Designing a helical minibinder against a bacterial DUF3224 domain-containing protein

This site on a bacterial DUF3224 domain-containing protein is built largely from loops rich in glycine, alanine and serine. A binder has to pair with exposed polar backbone while also accommodating scattered hydrophobic and charged side chains.

Target sequence: MARSGDLQLTKECSEYRGQAGDFCTITSSNLDEIQAGAKVIYAEAAGEGTLDTDVVLDAGSGNTAKGHVVLDLAANKGTATFSGGTGKFVGFEAHADVTADSDGLWHWSGTYSFD

The starting binder, 66 residues with two helices: SSEEEREVDQLYIRIFNPFLAFLRLLKKSGSAELAEELFETEGEKIREMYLEARRKAKEREAAEQQ

In silico complex, binder last:
Amino acid sequence: MARSGDLQLTKECSEYRGQAGDFCTITSSNLDEIQAGAKVIYAEAAGEGTLDTDVVLDAGSGNTAKGHVVLDLAANKGTATFSGGTGKFVGFEAHADVTADSDGLWHWSGTYSFD
Amino acid sequence: SSEEEREVDQLYIRIFNPFLAFLRLLKKSGSAELAEELFETEGEKIREMYLEARRKAKEREAAEQQ
């Protein structure tokens, strides 16, 4: 069953200090499969002026989405993409622009689909 | 060195994300104008310091290779 739409979420990243295994926590989301409290876990450390790393979005109960983040550190802008995962994320695809602003949050804004 | 540049990048993240957390606290406490001002002023200073530190790390690596 195909489903697609806009993806809008925010996360706070006080637990992300630039090292592998650090994480951010979702604070709001318009997608039911991604609820507040879900973790975005980073696989690699930052380097060469960028964060360029695989991530896992862990929504709990065995539901994970596999993704990749590229962020220009000086601009605090980048992209996040997701392709596949486990549980409710089988067939999940997403692409989002990443920004931060005076709300003190990281914003992901883009689109998603399920097969 | 590329190791020094990587350390500077990681230190930037370790400063910037807590700075954002502080802005979030300000907005929750009713000080939204201050949060916006600090993001535009102090946030810019943090970014400028990061770029300078990264540039100096690159210059030291180049000088060591000569």
């Amino acid at each position: 069953m195909a489903r697609s739409g806009d993806l809008q979420l925010t996360k706070e990243c006080s637990e992300y200090r630039g090292q592998a295994g650090d994480f951010c926590t979702i604070t709001s989301s318009n997608l039911d499969e991604i609820q507040a409290g879900a973790k975005v876990i980073y696989a690699e450390a930052a380097g060469e002026g960028t964060l360029d790393t695989d991530v896992v979005l862990d929504a709990g109960s065995g539901n994970t989405a596999k993704g990749h983040v590229v962020l220009d550190l000086a601009a605090n802008k980048g992209t996040a993409t997701f392709s596949g995962g486990t549980g409710k994320f089988v067939g999940f695809e997403a692409h989002a622009d990443v920004t931060a602003d005076s709300d003190g949050l990281w914003h992901w804004s883009g689109t998603y689909s399920f097969d | 060195s590329s190791e020094e540049e990587r350390e500077v990048d990681q230190l930037y993240i370790r400063i910037f994300n807590p700075f954002l957390a502080f802005l979030r606290l300000l907005k929750k406490s009713g000080s939204a104008e201050l949060a916006e001002e600090l993001f535009e002023t102090e946030g810019e200073k943090i970014r400028e310091m990061y770029l300078e530190a990264r540039r100096k790390a690159k210059e030291r690596e180049a000088a060591e290779q000569q």

All structures and outcomes here are computed rather than measured, so read every effect on binding as a prediction. Each design is made from, and compared with, the best design so far, and swaps carry forward only where stated.

1. Y12F lowers predicted affinity. Binder Tyr12 rests against target Leu73 and hydrogen-bonds to its backbone and to target Asn76. Phenylalanine keeps the packing but loses the hydrogen bonds, which suggests that the hydroxyl matters and the ring alone is not enough.

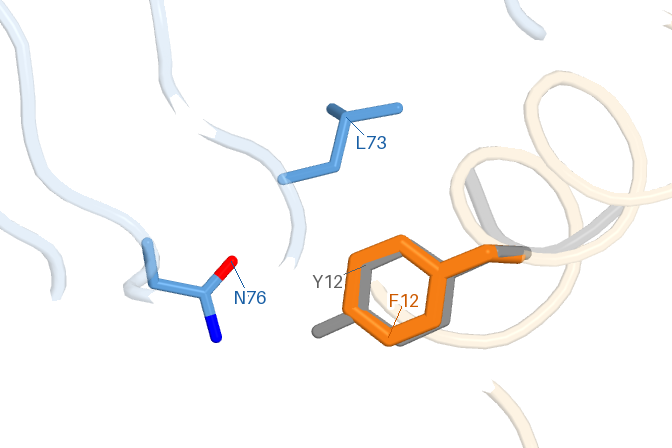
Y12F beside target Leu73 and Asn76, with the old side chain in gray, the new one in orange and target residues in blue. These views use one predicted model apiece and draw its polar contacts as dashes; some don't hold up in repeat predictions, and the text doesn't count them.

2. D9I gives a far poorer predicted binder. Binder Asp9 lies against target Gly47 and Leu73 and hydrogen-bonds to the backbone of Glu48 and Gly49. The variant cannot be placed reliably on the target. A carboxylate suits a loop's exposed amides, whereas isoleucine offers them no partner, so an anchor is probably lost.

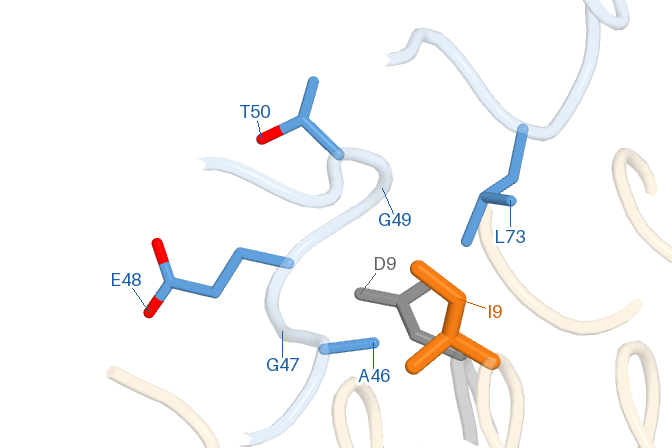
D9I with the target's Ala46 to Thr50 stretch and Leu73.

3. L20F is predicted to destabilize the complex. Binder Leu20 touches target Gly104 and Trp106, and phenylalanine reaches Ala100 as well. Binder Leu23 and Arg24 also gain contacts, but Phe16 and Asn17 lose target Trp106, and binder Tyr12 loses its hydrogen bond to target Asn76. The larger ring seems to fit at its neighbors' expense.

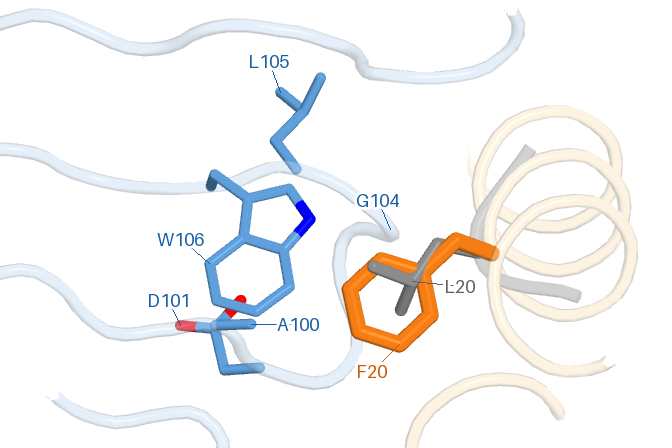
L20F among target Ala100, Asp101, Gly104, Leu105 and Trp106.

4. With F16I and K28E, predicted affinity falls sharply. Binder Phe16 spans target Asn76, Ala100 and Trp106, while isoleucine only grazes Asn76. Binder position 28 has no lasting contact either way, though neighboring Lys27 loses its salt bridge to target Asp103. The missing ring is a plausible cause, but the swaps are not separated.

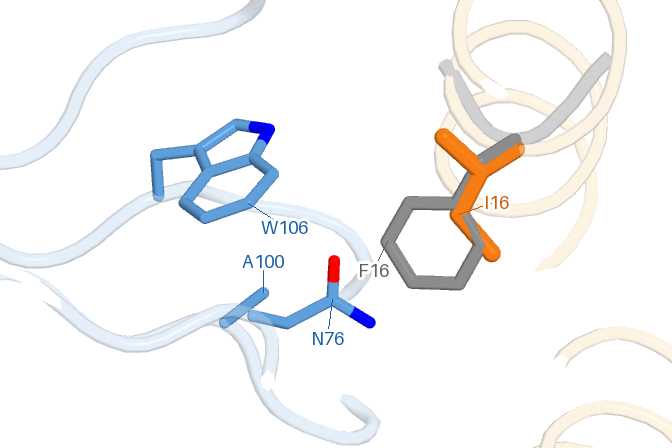
F16I with target Asn76, Ala100 and Trp106.

5. I13L with R54D makes a much poorer predicted binder. Binder Ile13 nestles among target Tyr16, Arg17, Gly18 and Leu73, and binder Arg54 skims target Glu48 and Gly49. The variant has no dependable bound arrangement to inspect. Altered branching at 13, a new negative charge near target Glu48, or both could be responsible.

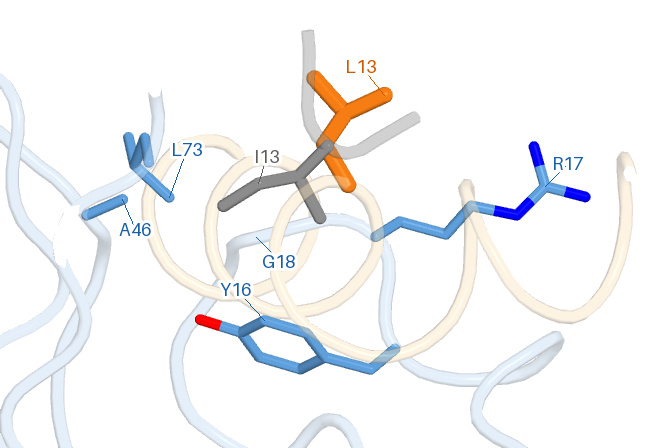
I13L, laid onto the earlier design's pose, with target Tyr16, Arg17, Gly18, Ala46 and Leu73.

6. R6Q leaves predicted affinity about the same. Binder Arg6 only brushes target Ala46 and Gly47, and glutamine adds a hydrogen bond to the Ala46 backbone. At the edge of an interface, such a bond may simply replace one to water.

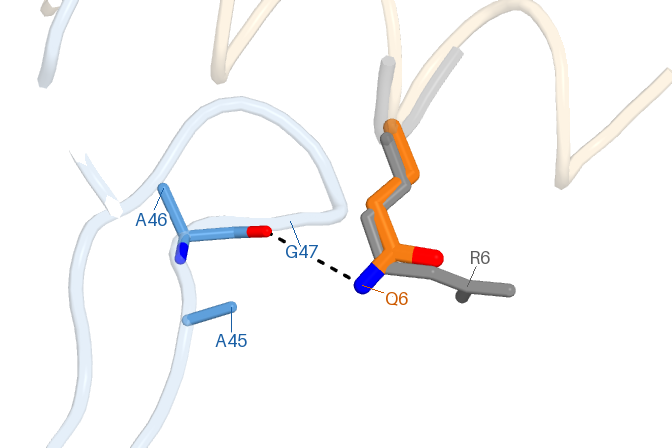
R6Q near target Ala45, Ala46 and Gly47.

7. Together, L23Y and F39M are predicted to destabilize the complex greatly. Binder Leu23 hardly reaches target Ser102 and Gly104, whereas tyrosine bonds to the Ser102 backbone and leans on Asp103. On the binder's second helix, Phe39 covers target Ala100, Asp101 and Ser102, and methionine holds none of them. Binder Arg24 gains contacts, but Tyr12 loses target Leu73 and Asn76, hinting at a shift that either swap could cause.

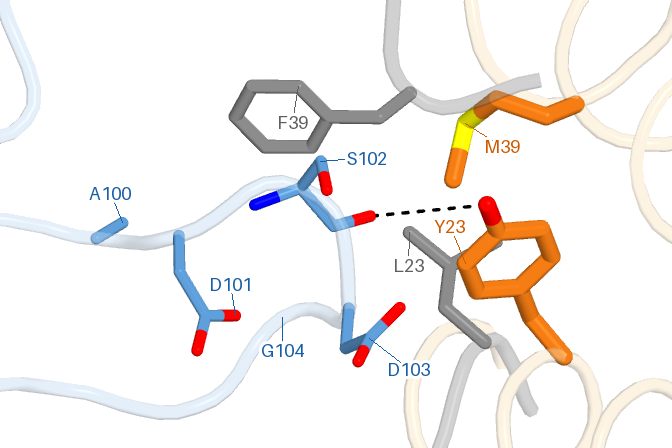
L23Y and F39M along target Ala100 to Gly104.

8. With R14A, predicted affinity rises. Binder Arg14 lies against target Arg17, putting like charges close together. Alanine keeps the contact without the charge, and binder Pro18 now meets that arginine too. Relief of repulsion is the likely explanation. This becomes the best design so far, and R14A carries forward.

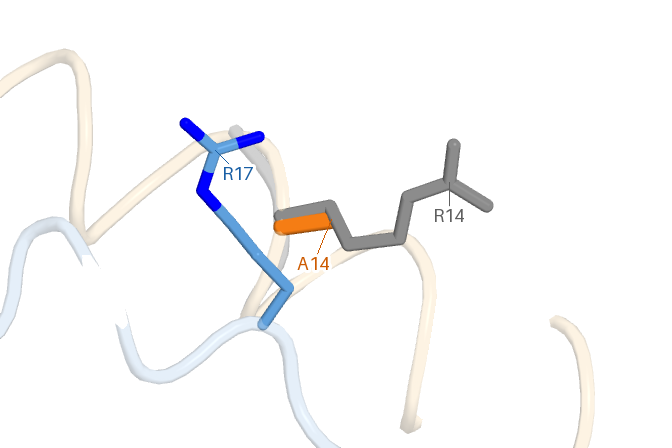
R14A next to target Arg17.

9. P18A plus L23V yields a better predicted binder. Binder Ala18 gives up proline's contact with target Arg17, while binder Val23 settles onto target Ser102 and Gly104, which leucine only grazes. Binder Gln10, Leu20 and Arg24 pick up target Gly18, Ala100 and Gly104, respectively. Valine may fit the loop better, and removing a proline may regularize the first helix, but neither swap can be credited alone. Both join R14A in the best design so far.

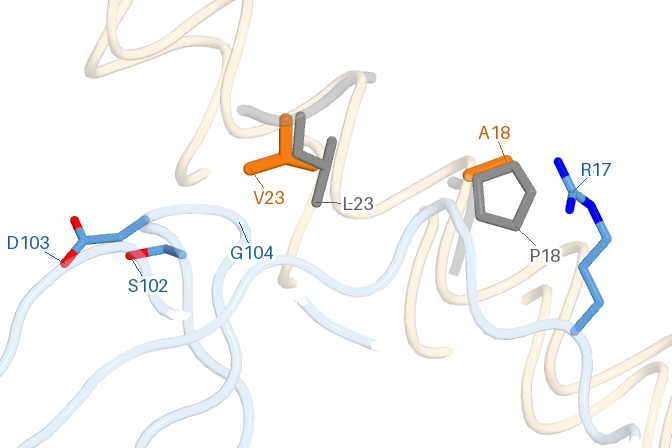
L23V and P18A with target Arg17, Ser102, Asp103 and Gly104.

10. L25E and M49E make no real difference to predicted affinity. These binder positions, one on each helix, have no persistent target contact before or after, so the new charges presumably stay in solvent.

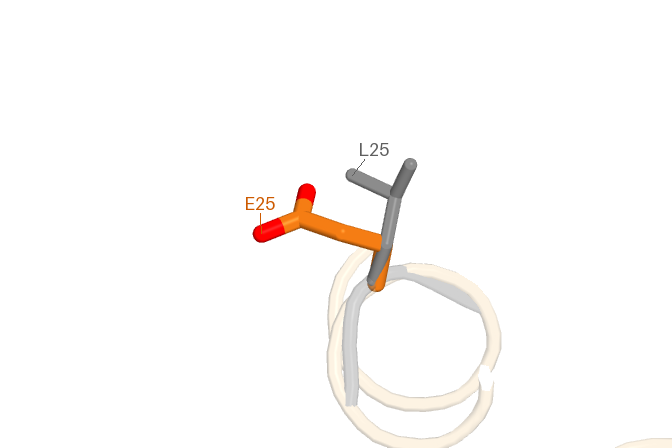
L25E, with no target residue near enough to draw.

11. Predicted affinity falls with E36Y and F39M. Binder Glu36 sits against target Ser102, which tyrosine scarcely reaches, and binder Met39 only skims target Asp101 and Ser102 where the ring lies snugly. Binder Leu20 and Arg24 also lose target Ala100 and Gly104, respectively. Both designs containing F39M fare worse, which casts suspicion on it without isolating it.

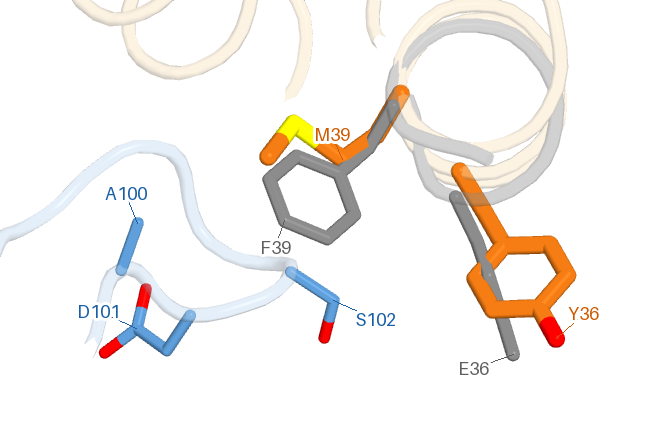
F39M and E36Y beside target Ala100, Asp101 and Ser102.

12. E61R is neutral for predicted binding. Position 61 lies near the end of the binder's second helix, where neither side chain engages the target, so the reversed charge is probably too remote to matter.

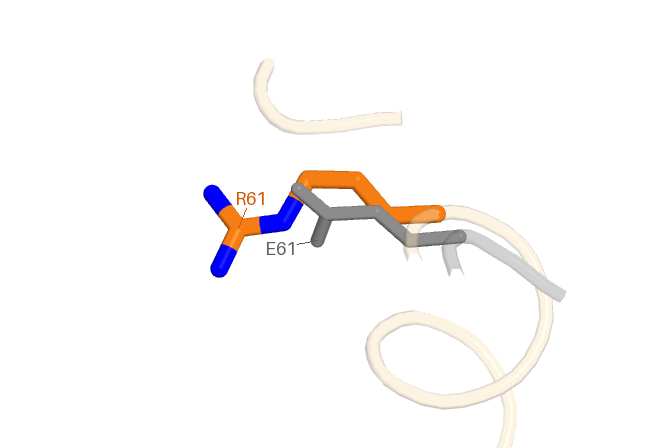
E61R, with no target residue in drawing range.

13. After R6E and A35G, predicted affinity is essentially unchanged. Binder Glu6 brushes target Ala46 and Gly47 just as arginine does. Binder Gly35 drops alanine's faint touch on target Ser102, and binder Leu20 loses target Ala100. Position 6 appears to accept positive, neutral and negative side chains alike.

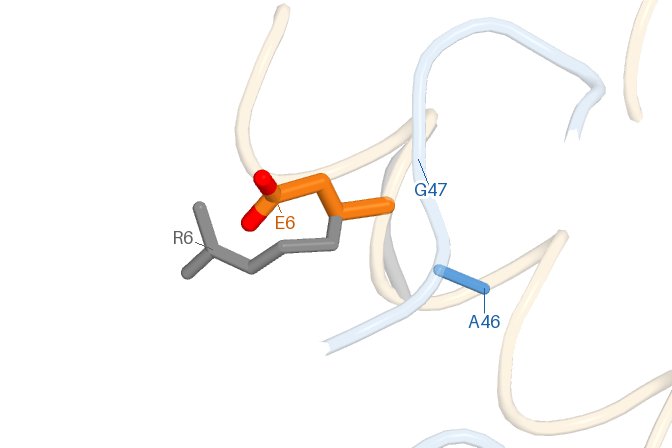
R6E near target Ala46 and Gly47.

14. V23A is predicted to destabilize the complex. Binder Val23 fits against target Ser102 and Gly104, and alanine hardly reaches them. This single swap supports a real contribution from valine. Since the larger leucine also makes little contact in the starting design, shape may count as much as size.

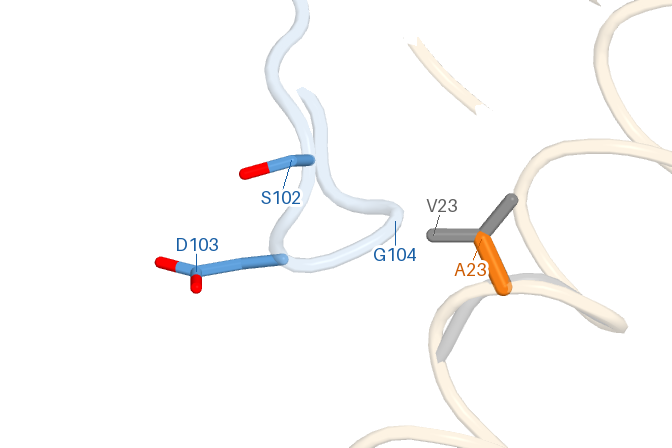
V23A facing target Ser102, Asp103 and Gly104.

15. I15T with S31L gives a comparable predicted binder. Neither position 15 in the binder's first helix nor 31 in its loop holds onto the target in either form, which probably explains why the changes in polarity are tolerated.

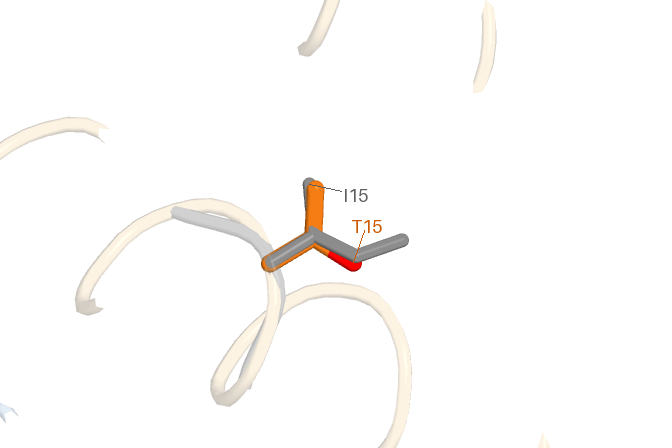
I15T, with no target residue close enough to show.

16. L25E alone leaves predicted affinity where it is. Neither leucine nor glutamate at this binder position engages the target, in agreement with design 10.

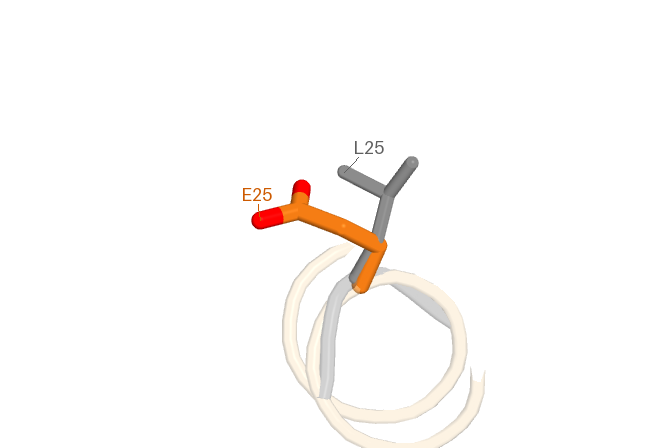
L25E, with the target too distant to draw.

17. F39V and R47K produce a poorer predicted binder. Binder Val39 retains target Ser102 but lacks the ring's reach to Ala100 and Asp101, while binder Lys47 meets target Ala74 as arginine does. Binder Arg24 gains contacts, including a salt bridge to target Glu12, but binder Leu20 and Glu36 lose target Ala100 and Ser102, respectively. Reduced coverage at 39 is the likelier cause, although R47K cannot be excluded.

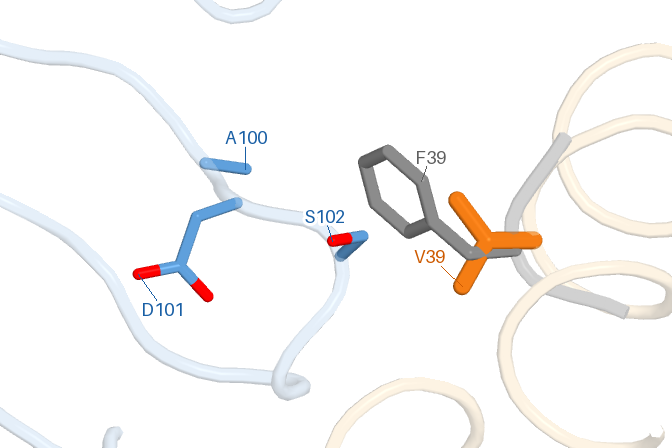
F39V with target Ala100, Asp101 and Ser102.

18. Predicted affinity holds steady with L26V. Binder position 26 has no regular target contact with either side chain, so shortening it apparently takes nothing from the interface.

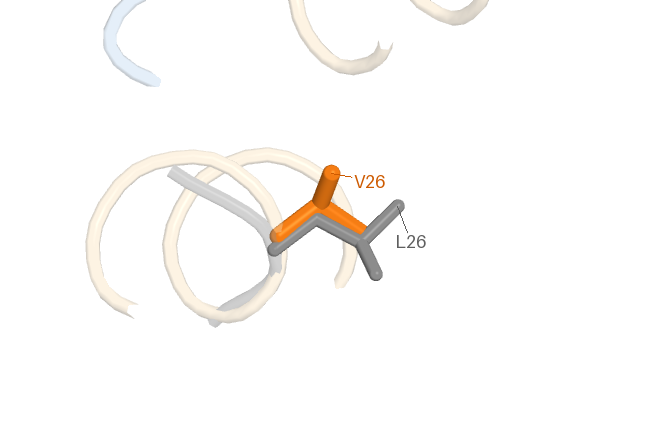
L26V, with no target residue near enough to appear.

19. K56I is predicted neither to stabilize nor to destabilize the complex. Lysine and isoleucine both stay off the target at this spot on the binder's second helix, so the charge seems dispensable.

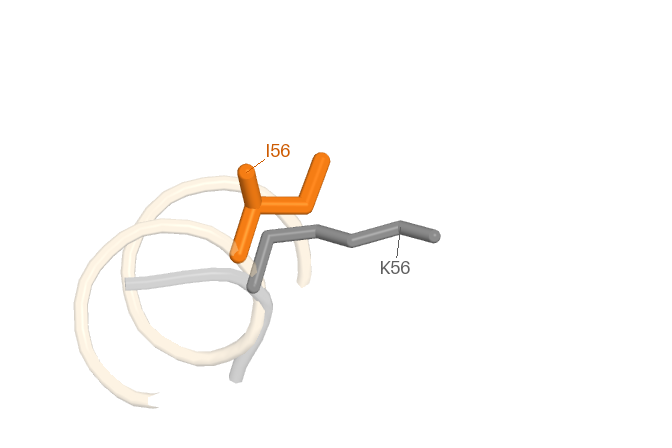
K56I, with no target residue within drawing distance.

The best design overall is design 9, which carries R14A, P18A and L23V. It is a far better predicted binder than the start, and its interface is modeled with confidence.

Final sequence: SSEEEREVDQLYIAIFNAFLAFVRLLKKSGSAELAEELFETEGEKIREMYLEARRKAKEREAAEQQ

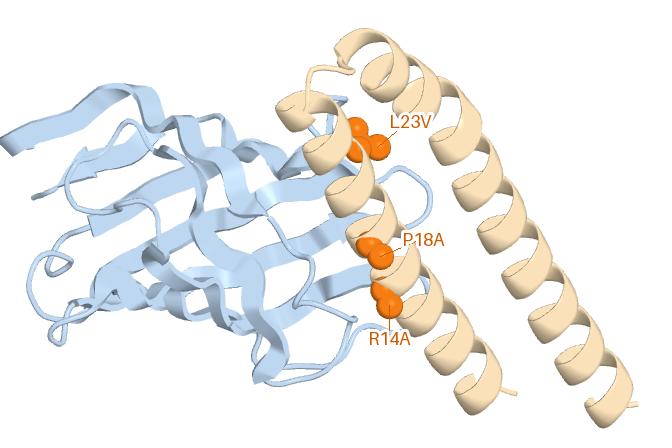
The final complex, with the target in pale blue, the binder in pale orange and the side chains changed by R14A, P18A and L23V as orange spheres.

The predictions favor a first helix that supplies polar partners to the target's loops. That means aspartate at binder position 9 for the backbone of target Glu48 and Gly49, and tyrosine at 12 for target Asn76. Binder Gln10 and Asn17 also bond to target backbone, though neither is varied. Opposite target Arg17, a small neutral residue at 14 is preferred to arginine.

For packing, they favor leucine over phenylalanine at binder position 20, against target Trp106, and valine at 23, against target Ser102 and Gly104, accompanied by alanine in place of proline at binder position 18. Binder Ile13 and the aromatic rings of Phe16 and Phe39 look worth keeping, although that evidence comes from paired swaps. The changes to avoid are removing the polar groups at 9 and 12, placing positive charge beside target Arg17, and shrinking or overfilling the packed positions. Swaps at binder position 6 or well away from the interface offer little predicted gain.